# Nanobody substitutions against a Mur ligase domain-containing protein

The target is a Mur ligase domain-containing protein from Peribacillus.

Target sequence: MLLKDIWKEAINRDLPKDVEHISIAAVTDNSKEIKKGYLFVAVAGYKSDGHNYIKDAIRLGASAVIGNRDIKGLEVPYLRVKNSRKALGLIAKRFYGDPSKK

Starting nanobody, numbered sequentially rather than by an antibody scheme: EVQLVESGGGLVQTGDSLRLSCAASGSISSMDYAAWFRQAPGKQRELVARVYSTGSIEYADFAKVRFTISRDTAKQTVYLQMSSLRPEDTAVYYCAVHIKGDRYWGQGTQVTVSS

A model of the two together, with the target as the first chain:
């Protein structure tokens, strides 16, 4: 699934054309679940901040990263959003369907 | 698997120009982006420039005026044209290409700029 298709319907903001055609196999906020082609969403959780695991996620195969902090020079494209938890929820709905799914 | 081999590095004087080349063993026409990174002794590796499949380019601040990244997908090659070189540009320069979830790195080429 292309990043532009996820972004357009999940997040009502312009996506840079540069990253529109990046292929995304899945999305997760857990860096240990990252496999080749995944989108890592850095979210500050109850006990930890996902931004601390961005380099691990890239090493495991993340093709792009979303977060809410100002980060530069990553080995993969980085997309900054206001609320990465909201972005994760919207993107996951697009990827995995309705939350009422069994 | 794509292998990347950098070339064009060497010892040059302040003010000189160099063109680095990164030859790929496979097709890069379907790449998401290609990039050059550099690592000076005792420093972290840092982005120099990235070119996307759209043709858009991202430069580090130090590279914006003096360096140009480009690619030739017919020749499976990525270039870094460096001008007005300074001693602080001394580093190992690495090529990287991202293709459909895979990232490939070269072994690096040394650039040394003397006063």
């Amino acid at each position: 699934m292309l990043l532009k298709d996820i972004w357009k319907e999940a997040i009502n903001r312009d996506l840079p054309k540069d990253v529109e055609h990046i292929s995304i196999a899945a999305v997760t906020d857990n860096s240990k679940e990252i496999k080749k082609g995944y989108l890592f969403v850095a979210v500050a959780g109850y006990k930890s901040d996902g931004h601390n695991y961005i380099k691990d996620a890239i090493r495991l195969g993340a093709s792009a990263v979303i977060g809410n902090r100002d980060i530069k020079g990553l080995e993969v494209p980085y997309l900054r959003v206001k609320n990465s938890r909201k972005a994760l929820g919207l993107i996951a709905k697009r990827f995995y369907g309705d939350p009422s799914k069994k | 698997e794509v292998q990347l081999v950098e070339s064009g590095g060497g010892l040059v004087q302040t003010g000189d120009s160099l063109r680095l080349s990164c030859a790929a063993s496979g097709s890069i026409s379907s790449m998401d982006y290609a990039a050059w990174f550099r690592q000076a002794p005792g420093k972290q590796r840092e982005l120099v420039a990235r070119v996307y499949s759209t043709g858009s380019i991202e430069y580090a601040d130090f590279a914006k005026v003096r360096f140009t990244i480009s690619r030739d997908t017919a020749k499976q090659t990525v270039y870094l044209q460096m001008s007005s070189l300074r001693p602080e540009d001394t580093a190992v320069y690495y090529c990287a290409v991202h293709i459909k979830g895979d990232r490939y790195w070269g072994q690096g080429t040394q650039v040394t700029v003397s006063s």

All structures and effects described here are computed predictions, not measurements.

## Trial 1: Y33F/H98Q

When Y33F/H98Q goes into the binder, predicted affinity rises. In CDR1, Y33 rests against target P77, while F33, which lacks the hydroxyl, also reaches target V76. In CDR3, H98 hydrogen-bonds to target S63, whereas Q98 lies against that serine and bonds to its backbone. A nonpolar ring plausibly suits the valine and proline, and a flexible amide the exposed backbone, but their contributions cannot be separated. Both substitutions are carried forward as the running best.

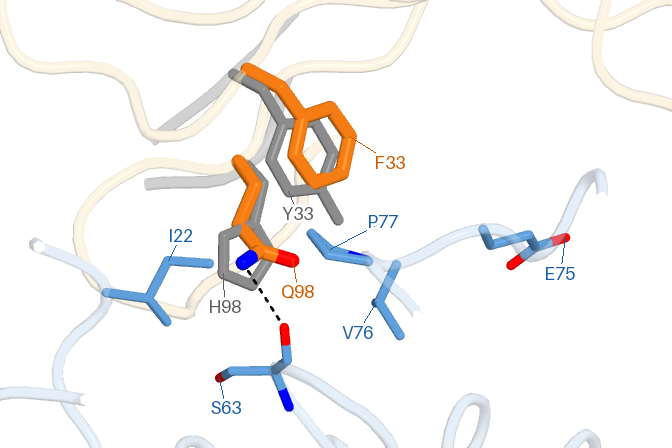
Y33F/H98Q beside target I22, S63, E75, V76 and P77, with old side chains in gray, new ones in orange and target residues in blue. Dashes in these pictures mark polar contacts in a single prediction; the text counts only contacts that most of the models share.

## Trial 2: Q98L

In terms of modelled binding, Q98L makes the binder inferior to the running best. Leucine has no side-chain group that can hydrogen-bond to the backbone of target S63, and it only grazes that residue. Binder R103 also shifts, losing its bond to the backbone of target A62 while gaining contact with target I58 and a salt bridge to target E75. Position 98 seems to need a polar tip, and Q98 stays.

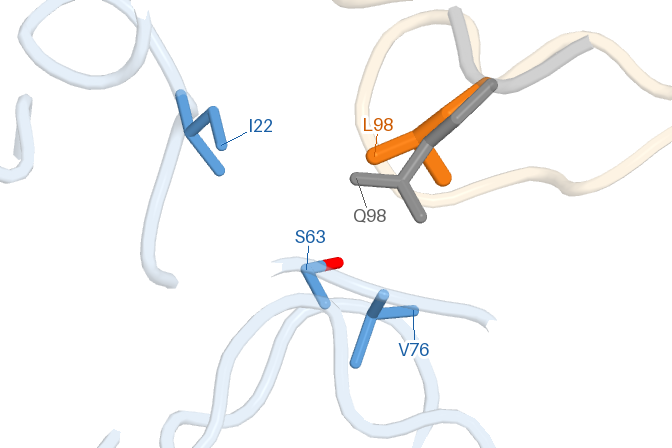
Q98L with target I22, S63 and V76.

## Trial 3: D32I/R50M

Status of D32I/R50M: predicted affinity is sharply diminished, and no reliable bound arrangement emerges. In the running best, D32 of CDR1 sits against target I22, and R50 of CDR2 hydrogen-bonds to the backbone of target L74. Methionine cannot donate that bond, which is one possible cause, although the isoleucine may also contribute. Neither substitution is kept.

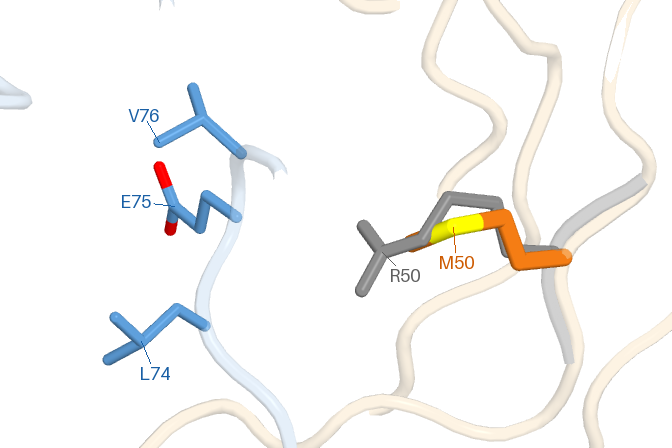
R50M, with the variant overlaid on the earlier design's pose, near target L74, E75 and V76.

## Trial 4: Y52A

With Y52A in the binder, computed affinity falls steeply. The Y52 ring in CDR2 lies against target D18, in a helix, and target P77, in a loop. Alanine leaves only a methyl group to span them, and the variant cannot be placed on the target with confidence. The ring probably ties these separate stretches of the site together, and it is retained.

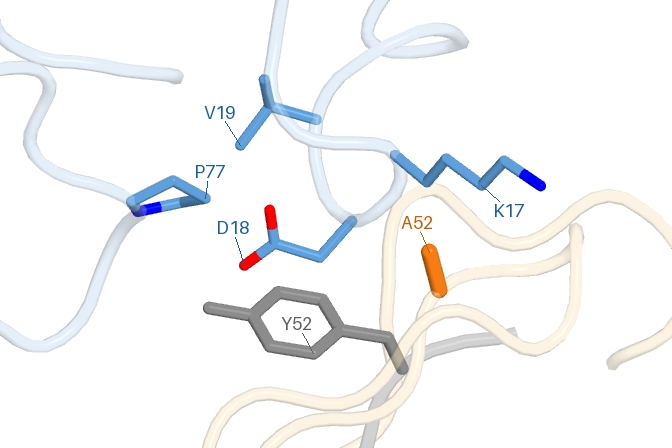
Y52A with target K17, D18, V19 and P77.

## Trial 5: F33M

For binding the target, F33M is expected to leave the binder behind the running best. Methionine touches target V76 and P77 just as phenylalanine does, and new contacts even appear from binder T54 to target K17 and from binder R103 to target E75. The contacts therefore do not explain the decline. A rigid, flat ring may simply fit here better than a flexible chain, and F33 stays.

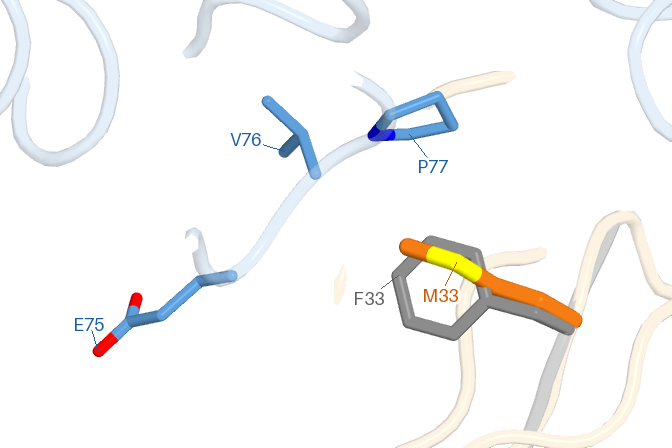
F33M with target E75, V76 and P77.

## Trial 6: Y52I

The status of Y52I is a large drop in predicted affinity. The tyrosine's contacts with target D18 and P77 give way to a complex with no dependable geometry. Isoleucine offers more nonpolar bulk than alanine, but it is branched and shorter than tyrosine. This suggests that position 52 needs the reach or flat face of a ring, so Y52 remains.

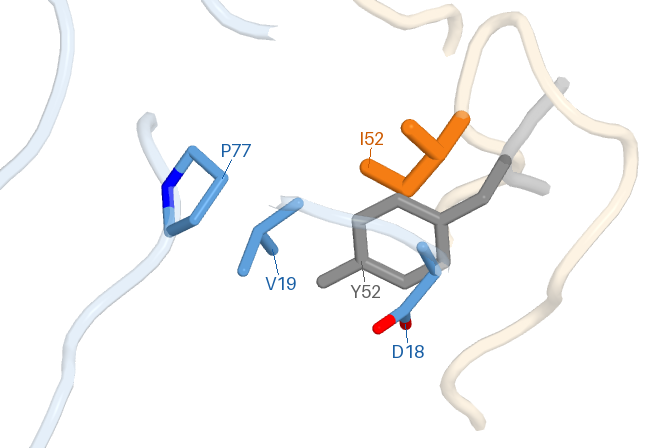
Y52I with target D18, V19 and P77.

## Trial 7: S56G

Putting S56G into the binder raises its predicted affinity. S56 in CDR2 presses against target D18, while glycine hardly meets it. Less contact is not an obvious source of gain, but removing the side chain may ease crowding around the aspartate or let CDR2 bend more comfortably. G56 joins F33 and Q98 in the running best.

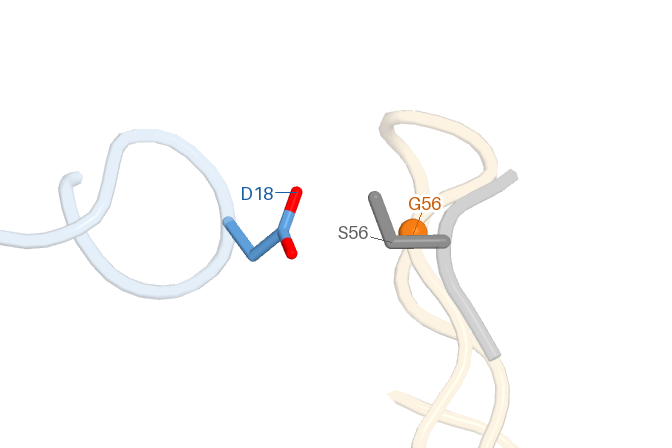
S56G beside target D18.

## Trial 8: F33I/D102L

In modelled binding, F33I/D102L places the binder below the running best. I33 keeps contact with target P77 but no longer reaches target V76. In CDR3, L102 leans on target K36, which D102 only brushes, though it removes a negative charge near that lysine. Binder D32 also loses target I22, and binder Y52 loses target P77. The smaller residue at 33 may loosen this patch, but either substitution could be responsible, and both are dropped.

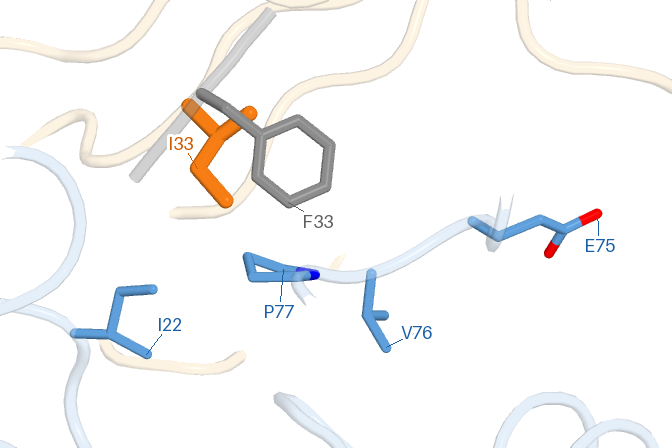
F33I with target I22, E75, V76 and P77.

## Trial 9: G56Y

Status of G56Y: computed affinity is far below that of the running best. Tyrosine makes real contact with target D18, where glycine makes almost none. The added contact brings no benefit, which fits the idea that this part of CDR2 has little room or depends on glycine's backbone freedom. G56 stays.

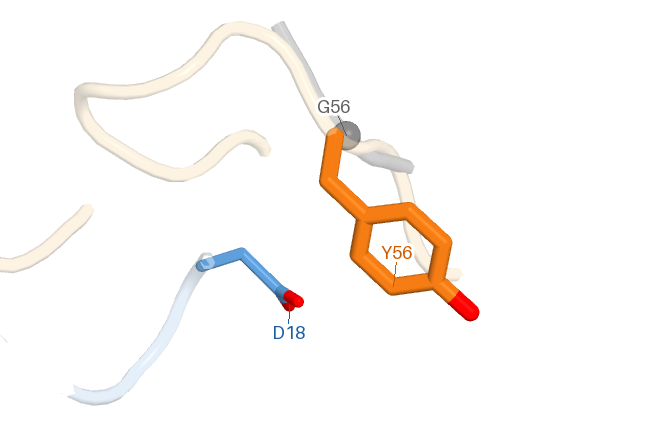
G56Y beside target D18.

## Trial 10: Y52F/G56D

When the binder takes Y52F/G56D, predicted affinity falls a long way. F52 preserves the contacts that Y52 makes in the running best, with target D18, V19 and P77. D56 moves against target D18, bringing like charges together, and binder T54 loses its hydrogen bond to that same target residue. Repulsion and crowding at 56 are a plausible explanation, but a cost from losing the tyrosine hydroxyl cannot be excluded. Neither substitution is carried forward.

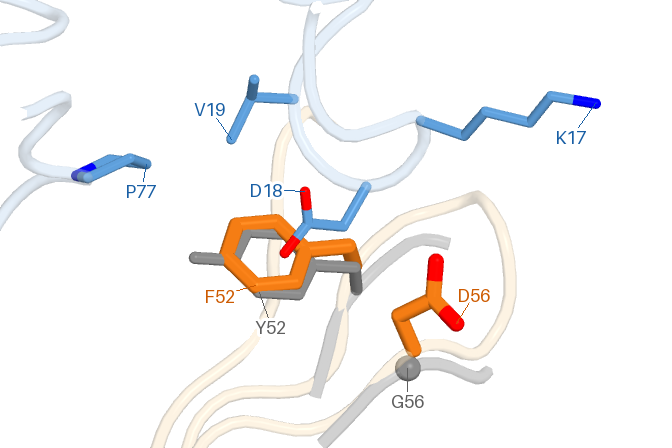
Y52F/G56D with target K17, D18, V19 and P77.

## Trial 11: R50N/D102I

As a partner for the target, the R50N/D102I binder is predicted to be much inferior to the running best. It settles into no trustworthy position. R50 had been hydrogen-bonding to the backbone of target L74 and E75, which the shorter asparagine may not reach, while D102 had only glancing contact with target K36. Arginine looks the likelier loss, although both trials that remove it also change another residue. R50 and D102 remain.

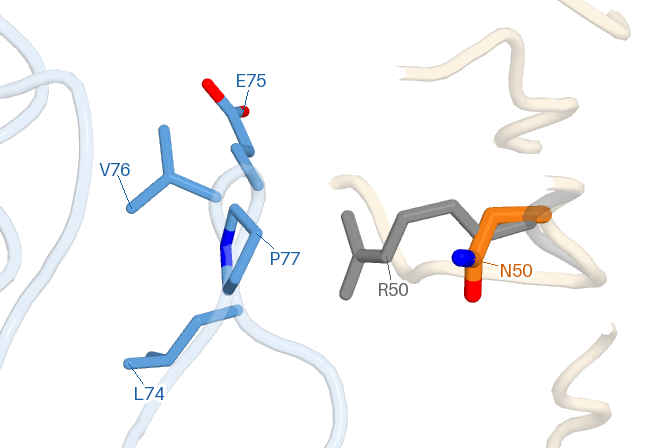
R50N, with the variant overlaid on the earlier design's pose, near target L74, E75, V76 and P77.

## Trial 12: Y52P

For Y52P, the status is greatly reduced predicted affinity, with no convincing model of the complex. Proline removes the aromatic ring that covers target D18, V19 and P77, and it also constrains the CDR2 backbone. Since alanine and isoleucine fare similarly, the missing ring is the simplest shared explanation. Y52 is kept.

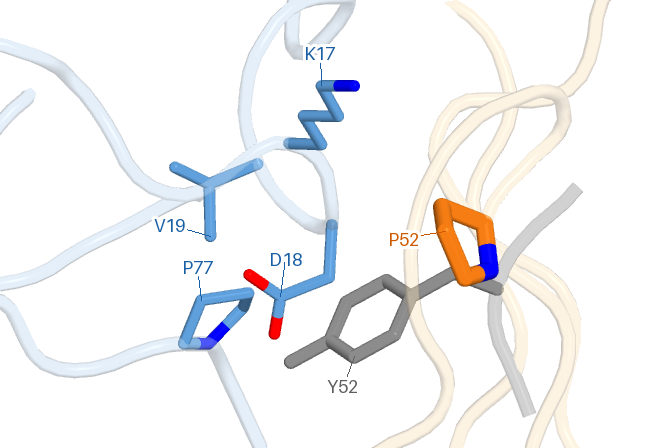
Y52P with target K17, D18, V19 and P77.

## Trial 13: R103Q

Introducing R103Q lowers the binder's computed affinity. R103 in CDR3 hydrogen-bonds to the backbone of target I58 and A62 and lies against target V76. Glutamine gives these up and bonds to the backbone of target E75, while binder R50 loses its own bond there. Arginine's length and its broad, hydrogen-donating head probably bridge backbone carbonyls that an amide cannot span. R103 stays.

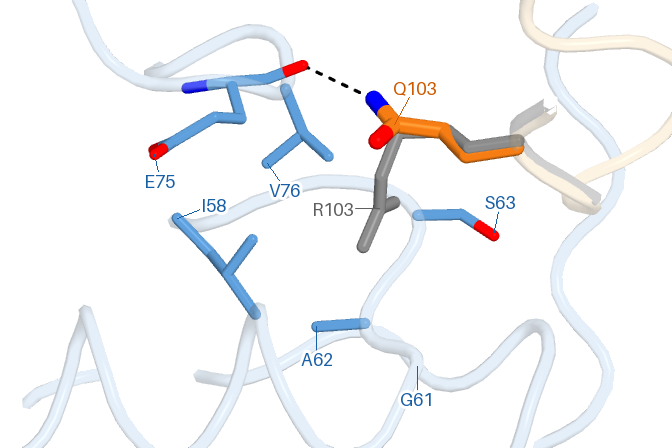
R103Q with target I58, G61, A62, S63, E75 and V76.

## Trial 14: T54H

In terms of predicted binding, T54H leaves the binder far short of the running best. T54 in CDR2 nestles against target K17 and D18 and hydrogen-bonds to the aspartate. Histidine trades these for contact with target H21. The backbone of binder G56 picks up a bond to target D18, apparently without compensating. A small hydroxyl-bearing side chain seems better matched to this helix, and T54 is retained.

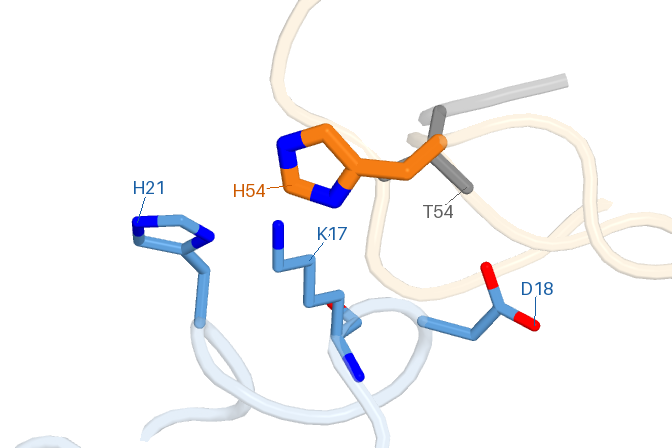
T54H with target K17, D18 and H21.

## Trial 15: S53R

Status of S53R: predicted affinity is improved over the running best. S53 in CDR2 has no persistent contact with the target, whereas arginine extends to lie against target H21. Its long chain and flat guanidinium group suit a histidine ring, and it probably widens the interface without sacrificing an existing contact. R53 is carried forward into the running best.

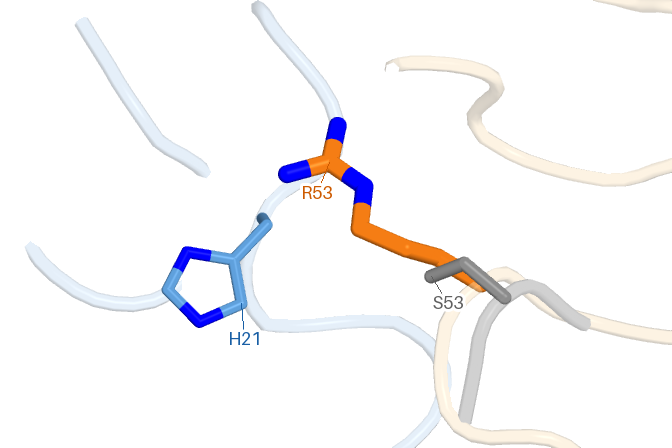
S53R beside target H21.

## Trial 16: I99L

When I99L goes into the binder, modelled affinity roughly holds. Neither isoleucine nor leucine at this CDR3 position stays in touch with the target, so exchanging one nonpolar isomer for the other alters little. A salt bridge appears between binder D102 and target K36, but it brings no clear advantage. The running best keeps I99.

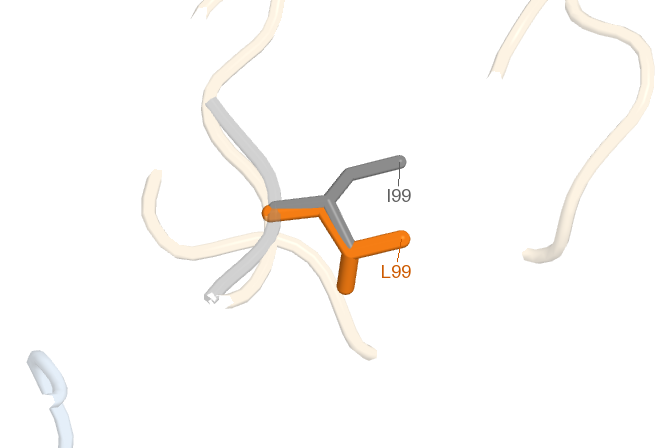
I99L, with no target residue close enough to be drawn.

## Trial 17: D32S

Judged by expected binding, D32S makes the binder weaker than the running best. D32 in CDR1 rests on target I22, while the shorter serine merely skims target H21 and I22. The loss may reflect reduced reach, although a role for the aspartate's charge is not ruled out. D32 stays.

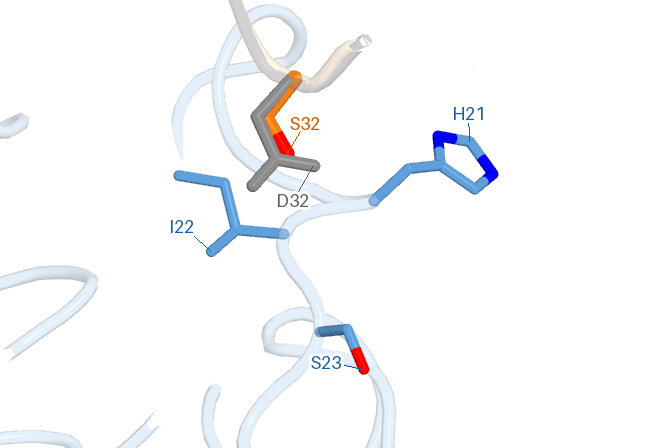
D32S with target H21, I22 and S23.

## Trial 18: G56A

The status of G56A is diminished predicted affinity relative to the running best. Alanine's methyl group restores the contact with target D18 that glycine largely avoids. Serine, alanine and tyrosine each fare worse than glycine here, so even a small side chain seems to crowd the site or restrict the CDR2 backbone. G56 is kept.

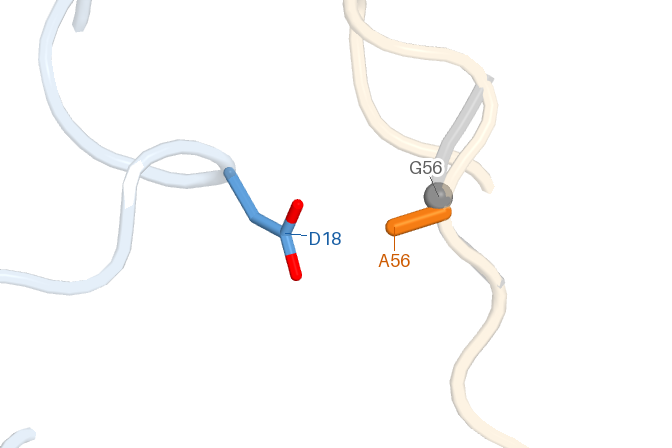
G56A beside target D18.

## The resulting design

The best design overall is the one from trial 15, carrying Y33F/S53R/S56G/H98Q. It is predicted to bind far better than the starting nanobody, and its interface is modelled with confidence.

Final sequence: EVQLVESGGGLVQTGDSLRLSCAASGSISSMDFAAWFRQAPGKQRELVARVYRTGGIEYADFAKVRFTISRDTAKQTVYLQMSSLRPEDTAVYYCAVQIKGDRYWGQGTQVTVSS

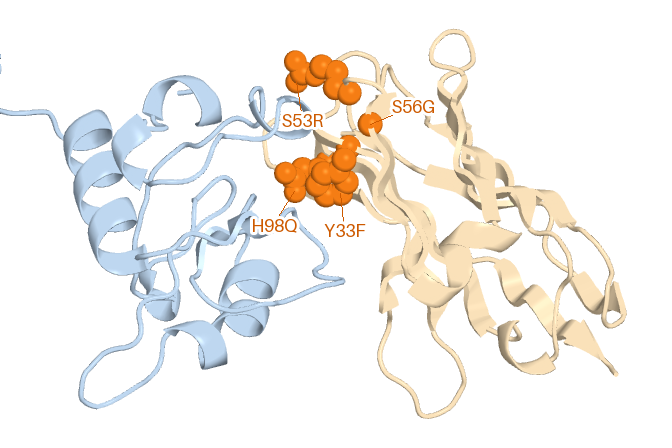
The whole final complex, with the target in pale blue, the binder in pale orange and the side chains that differ from the start as orange spheres.

## What this target wants from a binder

The predictions favor aromatic rings over the target's V76 and P77: phenylalanine at binder position 33, and tyrosine at 52, where the ring also covers target D18 and V19. Around that helix, they favor a compact threonine at binder 54 to hydrogen-bond to target D18, and glycine at 56. Target H21 and I22 are best met, among the residues tried, by binder R53 and D32 respectively.

The target's exposed backbone appears to want long hydrogen-bond donors. Binder Q98 serves target S63, and binder R103 serves target I58 and A62. Binder R50 serves target L74 and E75, though its value is never tested alone. The framework also takes part, with binder F37, W105 and a salt bridge from R45 surrounding target E75, binder L47 against target G73, and binder Q44 bonding to target K55. None of these framework positions is varied.

In the binder, the predictions argue against non-aromatic residues at 33 or 52, a bulky ring at 54, any side chain at 56, a nonpolar residue at 98, and shorter side chains at 32 or 103. They favor added contact where a long side chain can reach unused target surface, as at 53, while leaving room around target D18.